The target was the coil containing protein from unclassified Caudoviricetes.

Target sequence: MSEAKFTKGEWFSALDGCVYAPVMGDCKKISTINTMDIIASNEERANAHLIAAAPEMYEMLGKVLTEYKEMLGMSQEVKEIEQLLAKARGEHV

Starting minibinder sequence: SIPKKAVEVADAVLLALVKEGKKEGISSSSLKFVKMAKKKAKKVFGGLDDDYNDLIDDVIGDDYSDKEVKKIKKIAKNHLLNFLDKAEKRLAQ

Modelled complex:
């Protein structure tokens, strides 16, 4: 599996609808939106929550992929997980 | 983590400021709100408001040393003030 190049560490969202990650004991904005409001809309905040969970989902899918390949070989589910992880790395399918 | 907790603190303070503004008839989408919120946030993170001190202590909890708490508050203050500065610039256009 290719090495993921996205920002490492825990991602977390904020009321501004943006996503942050830790850097050198501080936080860095890694996803931003254009909003006219002080607090982002319900949809914008929901999107930020999903984005913030992405590294954990990626790691969990990688563990599931490893287990499925050992148990099931090259099943359709294994191929679909591989395609999702490749998509998350910016690789085409 | 310290950066994530700091953003949680900043968000909690922002929500409280929105509620305070609402009680005073000040819309959270207004320049008036942003200017009031910036002034109040400086006072709050200076420890000058007992109710906000209690709110901040509740959000931080008991898992952090005194040194870590000071760092959380510093990051939270900077995060919130930077966010409000940007909102002020957008609304003043």
């Amino acid at each position: 599996m290719s090495e993921a190049k996205f920002t490492k560490g825990e991602w977390f969202s904020a009321l501004d609808g943006c996503v942050y990650a830790p850097v050198m004991g501080d936080c860095k904005k890694i996803s931003t939106i254009n909003t006219m409001d002080i607090i982002a809309s319900n949809e914008e905040r929901a999107n930020a929550h999903l984005i913030a969970a992405a590294p954990e989902m990626y790691e969990m899918l990688g563990k599931v992929l490893t287990e499925y390949k050992e148990m099931l070989g090259m099943s359709q589910e294994v191929k679909e997980i591989e395609q999702l992880l490749a998509k998350a790395r910016g690789e085409h399918v | 983590s310290i950066p994530k907790k700091a953003v949680e603190v900043a968000d909690a303070v922002l929500l409280a400021l929105v509620k305070e503004g609402k009680k005073e008839g000040i819309s959270s989408s207004s320049l008036k709100f942003v200017k009031m919120a910036k002034k109040k946030a400086k006072k709050v993170f200076g420890g000058l408001d007992d109710d906000y001190n209690d709110l901040i202590d509740d959000v931080i909890g008991d898992d952090y040393s005194d040194k870590e708490v000071k760092k959380i508050k510093k990051i939270a203050k900077n995060h919130l003030l930077n966010f409000l500065d940007k909102a002020e610039k957008r609304l003043a256009q």

All structures and binding effects described here were computed rather than measured and, however plausible, remain predictions.

## Candidate 1: P3F

The first mutation placed phenylalanine in helix 1 of the binder, where Pro3 rested against target residues Phe12, Pro22, Asp26 and Cys27. Predicted affinity decreased, and the starting design remained the template, the best design so far. The candidate could not be placed reliably on the target, although the close surroundings of Pro3 suggested too little room for an aromatic ring.

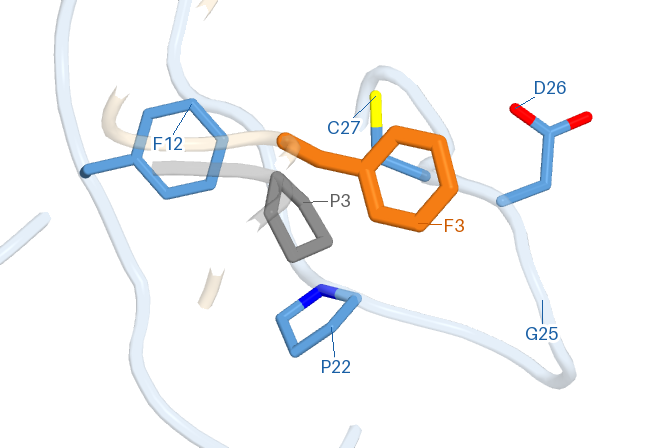
P3F, with the old side chain in gray, the new one in orange, and target residues Phe12, Pro22, Gly25, Asp26 and Cys27 in blue. In every panel, a dashed line is a polar contact in that particular model; a bond that most other predictions lack is treated as absent in the text.

## Candidate 2: L14E

Further along helix 1, L14E replaced a leucine that contacted the target's Ile38. The candidate underperformed the template in silico. Glu14 still reached Ile38, so the likely cost lay in holding a carboxylate, which prefers water, against a hydrocarbon side chain.

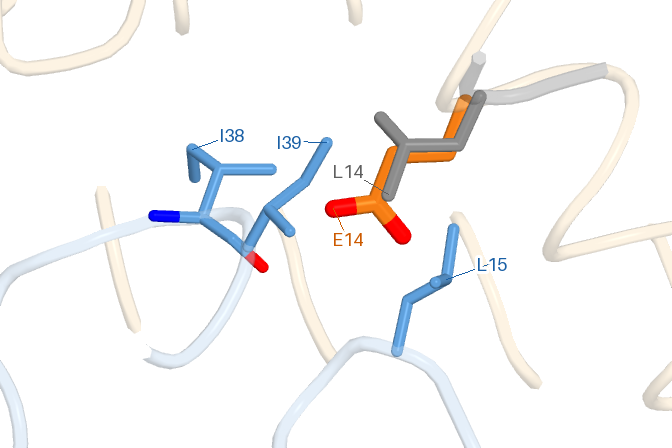
L14E beside target residues Leu15, Ile38 and Ile39.

## Candidate 3: K86E

Lys86, in binder helix 4, lay near the target's Lys29, another positive residue, and K86E reversed its charge. Predicted affinity was essentially unchanged, and the template was retained. Glu86 formed no lasting contact with the target. The original repulsion may have mattered little because flexible lysines can move apart and be screened by water.

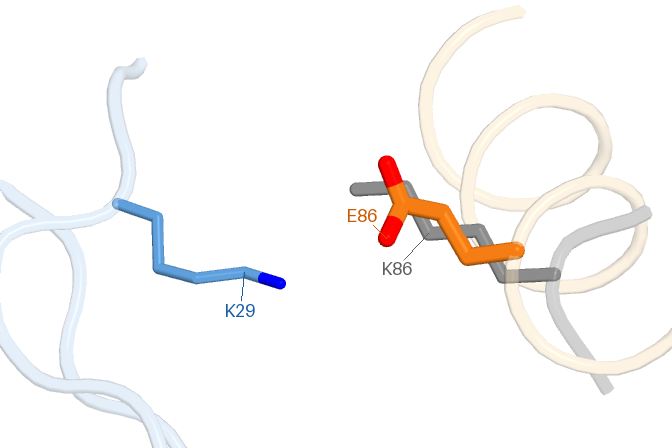
K86E and the target's Lys29.

## Candidate 4: K4F

K4F altered a helix 1 lysine that lay against the target's Glu10 and Phe12 and formed a salt bridge with the former. Predicted affinity decreased, and no dependable model of the complex emerged. Phenylalanine cannot pair with a carboxylate, so loss of the salt bridge was a plausible cause.

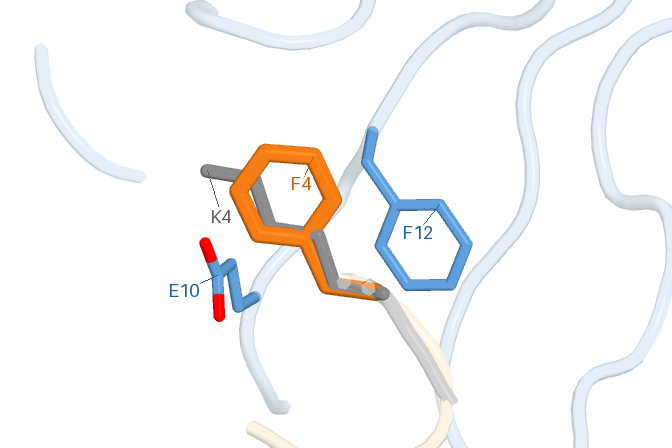
K4F with target residues Glu10 and Phe12.

## Candidate 5: S28P

Proline was introduced into a binder loop at Ser28, which only grazed the target's Ile38. The candidate matched the template in silico and was not carried forward. Pro28 remained just as peripheral, suggesting that the loop accepted a more rigid residue without contributing more to the interface.

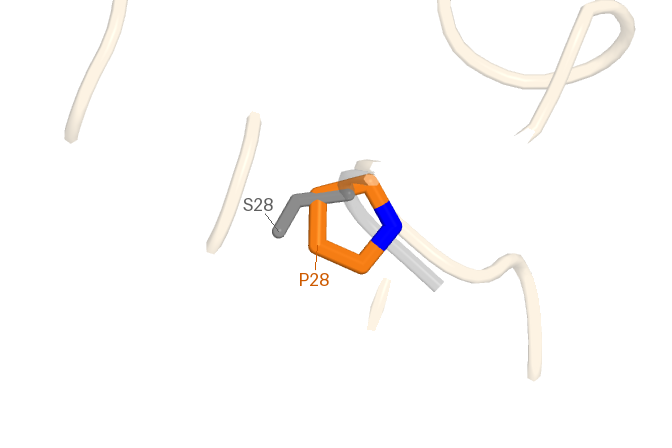
S28P, with no target residue near enough to be shown.

## Candidate 6: D11L

D11L exchanged a helix 1 aspartate for a nonpolar residue of similar shape. Asp11 had contacted the target's Ala14 and Leu15 and was hydrogen-bonded to the backbone of that leucine. Predicted affinity decreased sharply, and the binding arrangement became uncertain. A leucine side chain cannot form this bond, which probably helped to fix helix 1 in position.

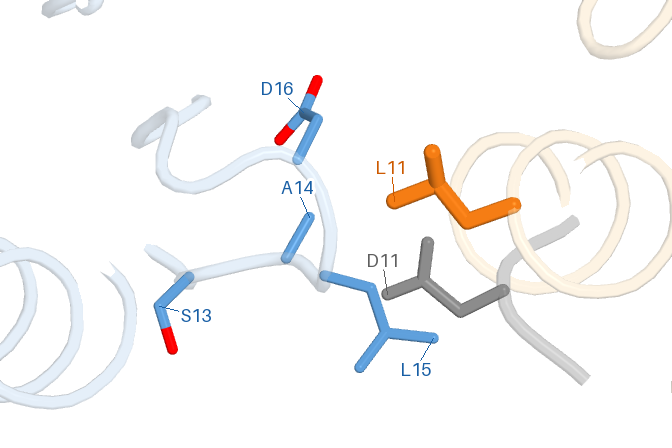
D11L alongside target residues Ser13, Ala14, Leu15 and Asp16.

## Candidate 7: P3A

Binder Pro3, with its contacts to the target's Phe12, Pro22, Asp26 and Cys27, was next changed to alanine. Predicted affinity held steady, and the template kept its proline. Ala3 retained the contacts with Phe12 and Pro22 alone, while binder Ile75 came to rest on the target's Gly25. Taken with P3F, this suggested that compactness mattered more here than the proline ring itself.

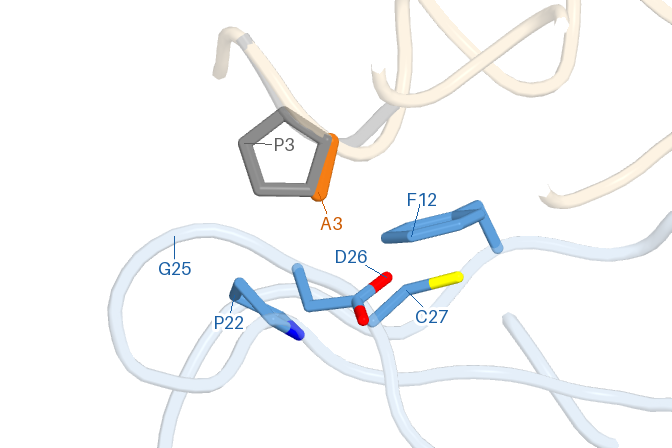
P3A among target residues Phe12, Pro22, Gly25, Asp26 and Cys27.

## Candidate 8: A87L

In helix 4, A87L enlarged an alanine that scarcely reached the target's Ile38. This candidate outperformed the starting design in silico and became the template. Leu87 lay against Met36, Asp37 and Ile38 of a target loop, probably burying surface that alanine had left uncovered. Binder Leu84, Arg90 and Pro3 also gained contacts with the target's Ile38, Asn34 and Gly25, respectively. These gains apparently outweighed the loss of a hydrogen bond from binder Ser1 to target Glu10 and of a contact between binder Lys71 and target Gly25.

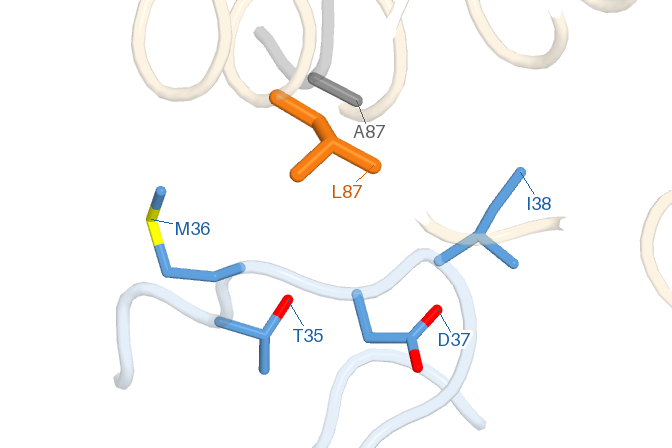
A87L beside target residues Thr35, Met36, Asp37 and Ile38.

## Candidate 9: I75Y

On the template carrying A87L, tyrosine replaced Ile75, a helix 4 residue in marginal contact with the target's Gly25, Asp26 and Cys27. A large decrease in predicted affinity followed. Tyr75 met Gly25 and formed a hydrogen bond to its backbone, while binder Pro3 lost its contact with that glycine. The ring may have crowded this region, but the contacts did not explain so large a decrease.

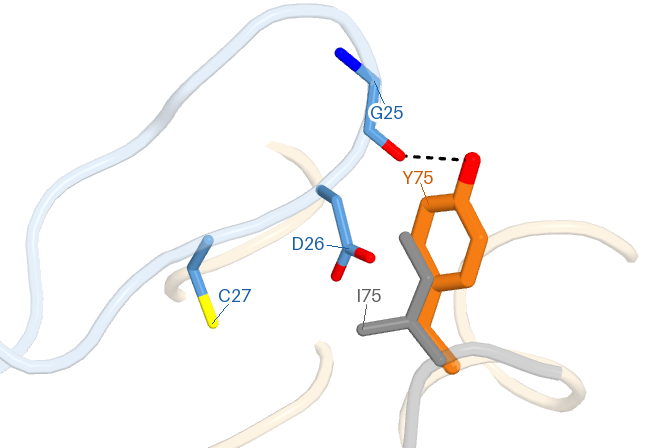
I75Y with target residues Gly25, Asp26 and Cys27.

## Candidate 10: S28N

S28N lengthened the loop serine that brushed the target's Ile38. Predicted affinity stayed about the same, so the template was unchanged. Asn28 made fuller contact with Ile38, but a small polar group on a nonpolar surface probably offered little benefit. As with proline, the position appeared tolerant.

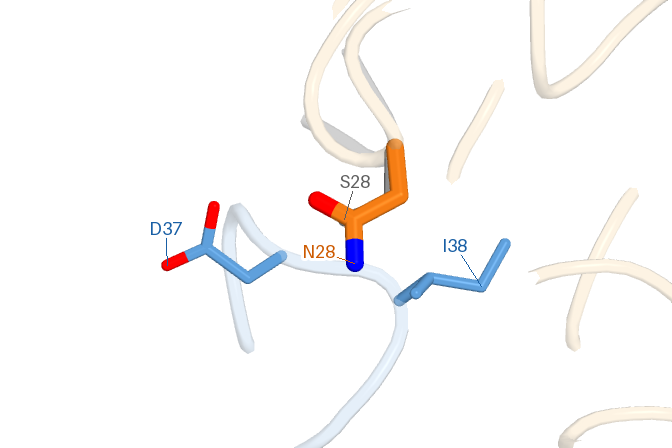
S28N near target residues Asp37 and Ile38.

## Candidate 11: A37Q

Ala37, in binder helix 2, had no persistent contact with the target and was mutated to glutamine. Predicted affinity increased, and A37Q joined A87L in the template. Gln37 extended to the target's Ile38, binder Val18 also gained contact with Ile38, and binder Phe83 reached the target's Thr35. The longer side chain probably helped to enclose Ile38 with its methylene groups, while its amide could remain in water.

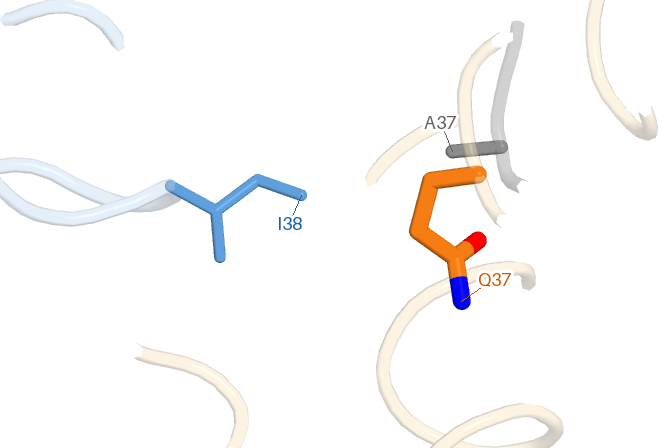
A37Q and the target's Ile38.

## Candidate 12: R90Y

R90Y replaced a helix 4 arginine that lay along the target's Asn34 and Met36 and formed a hydrogen bond to the backbone of Thr35. The candidate underperformed the template by a wide margin in silico. Tyr90 kept only the Met36 contact, and binder Leu87 parted from target Asp37, although binder Val18 gained contact with target Ile39. The rigid ring presumably could not reproduce the reach and hydrogen-bonding geometry of arginine.

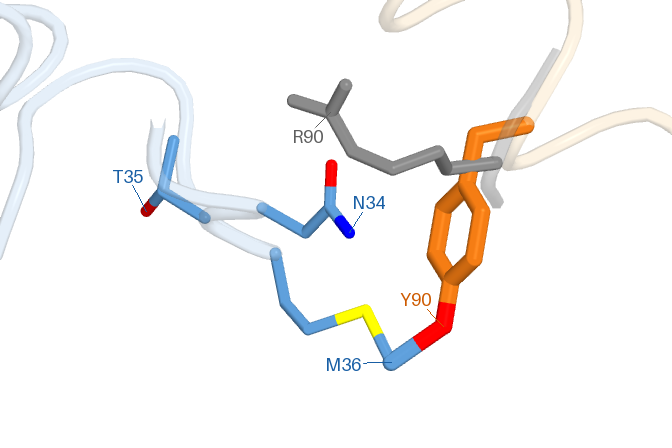
R90Y beside target residues Asn34, Thr35 and Met36.

## Candidate 13: L14F

Binder Leu14, which in this template contacted the target's Leu15 and Ile38, was changed to phenylalanine. Predicted affinity decreased greatly, and the modelled complex was too uncertain for contacts to be assigned. Together with L14E, the result suggested that the site required both nonpolar character and a particular shape, with the ring too bulky to fit.

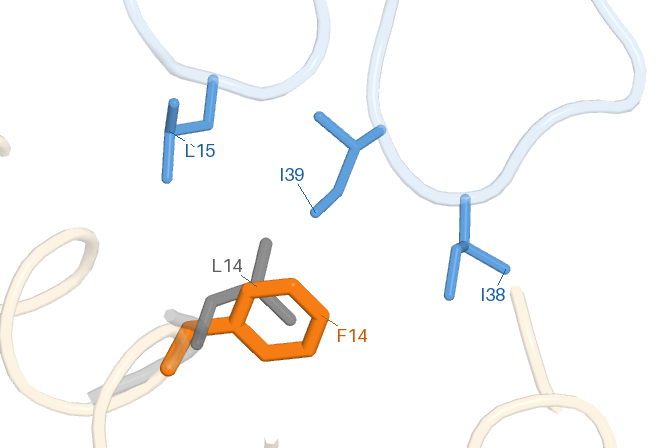
L14F with target residues Leu15, Ile38 and Ile39.

## Candidate 14: R90E

R90E reversed the charge of the binder arginine that contacted the target's Asn34 and Met36 and bonded to the Thr35 backbone. In silico, the candidate strongly underperformed the template. Glu90 touched only Met36, and binder Leu87 again lost target Asp37, while binder Leu91 gained contact with Met36. Both replacements of Arg90 thus gave up the same interactions, consistent with arginine securing this loop through its backbone hydrogen bond.

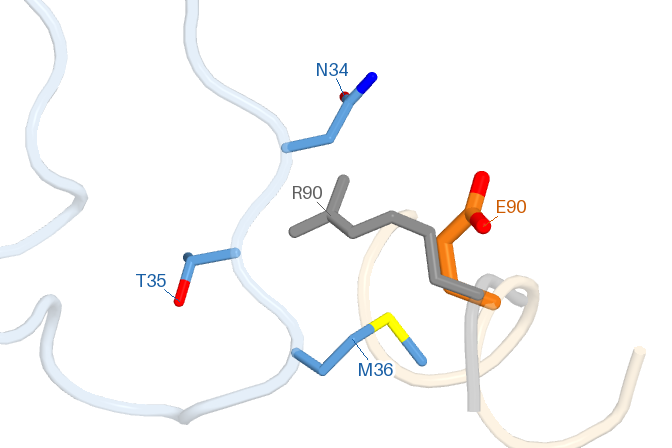
R90E alongside target residues Asn34, Thr35 and Met36.

## Candidate 15: F83H

Phe83, in binder helix 4, sat against the target's Asp16, Thr35 and Ile38, and F83H substituted a smaller, polar ring. Predicted affinity increased, and the mutation was added to the template. His83 kept the Asp16 contact and exchanged the remaining packing for a hydrogen bond to the backbone of Ile38, while binder Val18 gained contact with target Ile39. Histidine probably suited this partly polar site because it could satisfy a backbone group that phenylalanine could only cover.

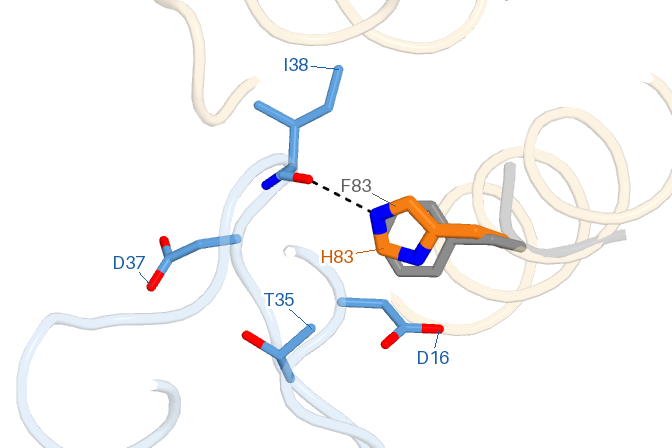
F83H among target residues Asp16, Thr35, Asp37 and Ile38.

## Candidate 16: L84M

L84M replaced a helix 4 leucine that contacted the target's Ile38. The candidate performed on a par with the template in silico, and leucine was retained. Met84 only skimmed Ile38, and binder Val18 lost its contact with that residue. The other side chains around Ile38 may have been enough to compensate.

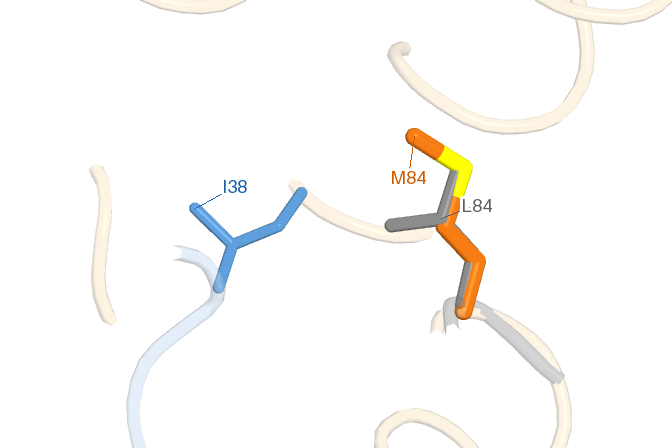
L84M and the target's Ile38.

## The final design

The best design was candidate 15, which carried A37Q/F83H/A87L and far outperformed the starting design in silico. Its interface was predicted with confidence.

Final sequence: SIPKKAVEVADAVLLALVKEGKKEGISSSSLKFVKMQKKKAKKVFGGLDDDYNDLIDDVIGDDYSDKEVKKIKKIAKNHLLNHLDKLEKRLAQ

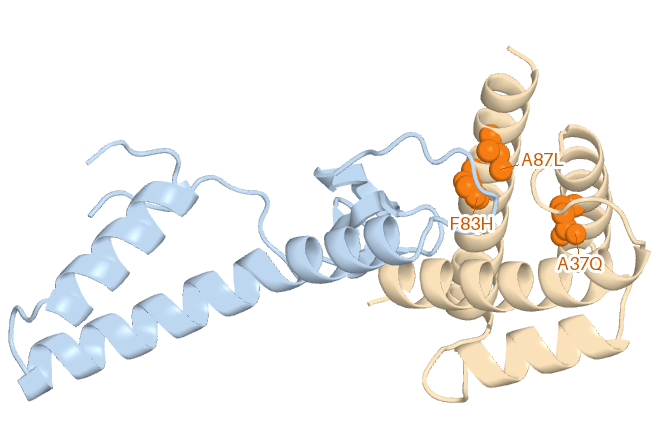
The final complex, with the target in pale blue, the binder in pale orange, and side chains that differ from the starting design as orange spheres.

## What the predictions favored

The predictions favored a binder that surrounded the target loop from Asn34 to Ile39, and every retained mutation engaged Ile38 within it. On the binder, this meant a larger aliphatic side chain at position 87, the reach of glutamine at 37, and a ring able to hydrogen-bond to the backbone at 83. Binder Leu14, Val18, Phe33 and Leu84 completed the nonpolar surroundings of Ile38, while Arg90 bonded to the target backbone at Thr35.

Along helix 1, the preference was for a compact residue at position 3, lysine at 4 opposite the target's Glu10, and aspartate at 11 bonded to the backbone of the target's Leu15. Binder Val7, Leu15 and His79 also lay in the interface but were not varied. The substitutions tried at positions 28, 84 and 86 made little difference.

The predictions disfavored aromatic bulk at binder positions 3, 14 and 75, a negative charge at 14, and removal of the polar interactions of Lys4, Asp11 or Arg90. Predicted affinity was best served by preserving those interactions while adding well-fitted contacts around the target's Ile38.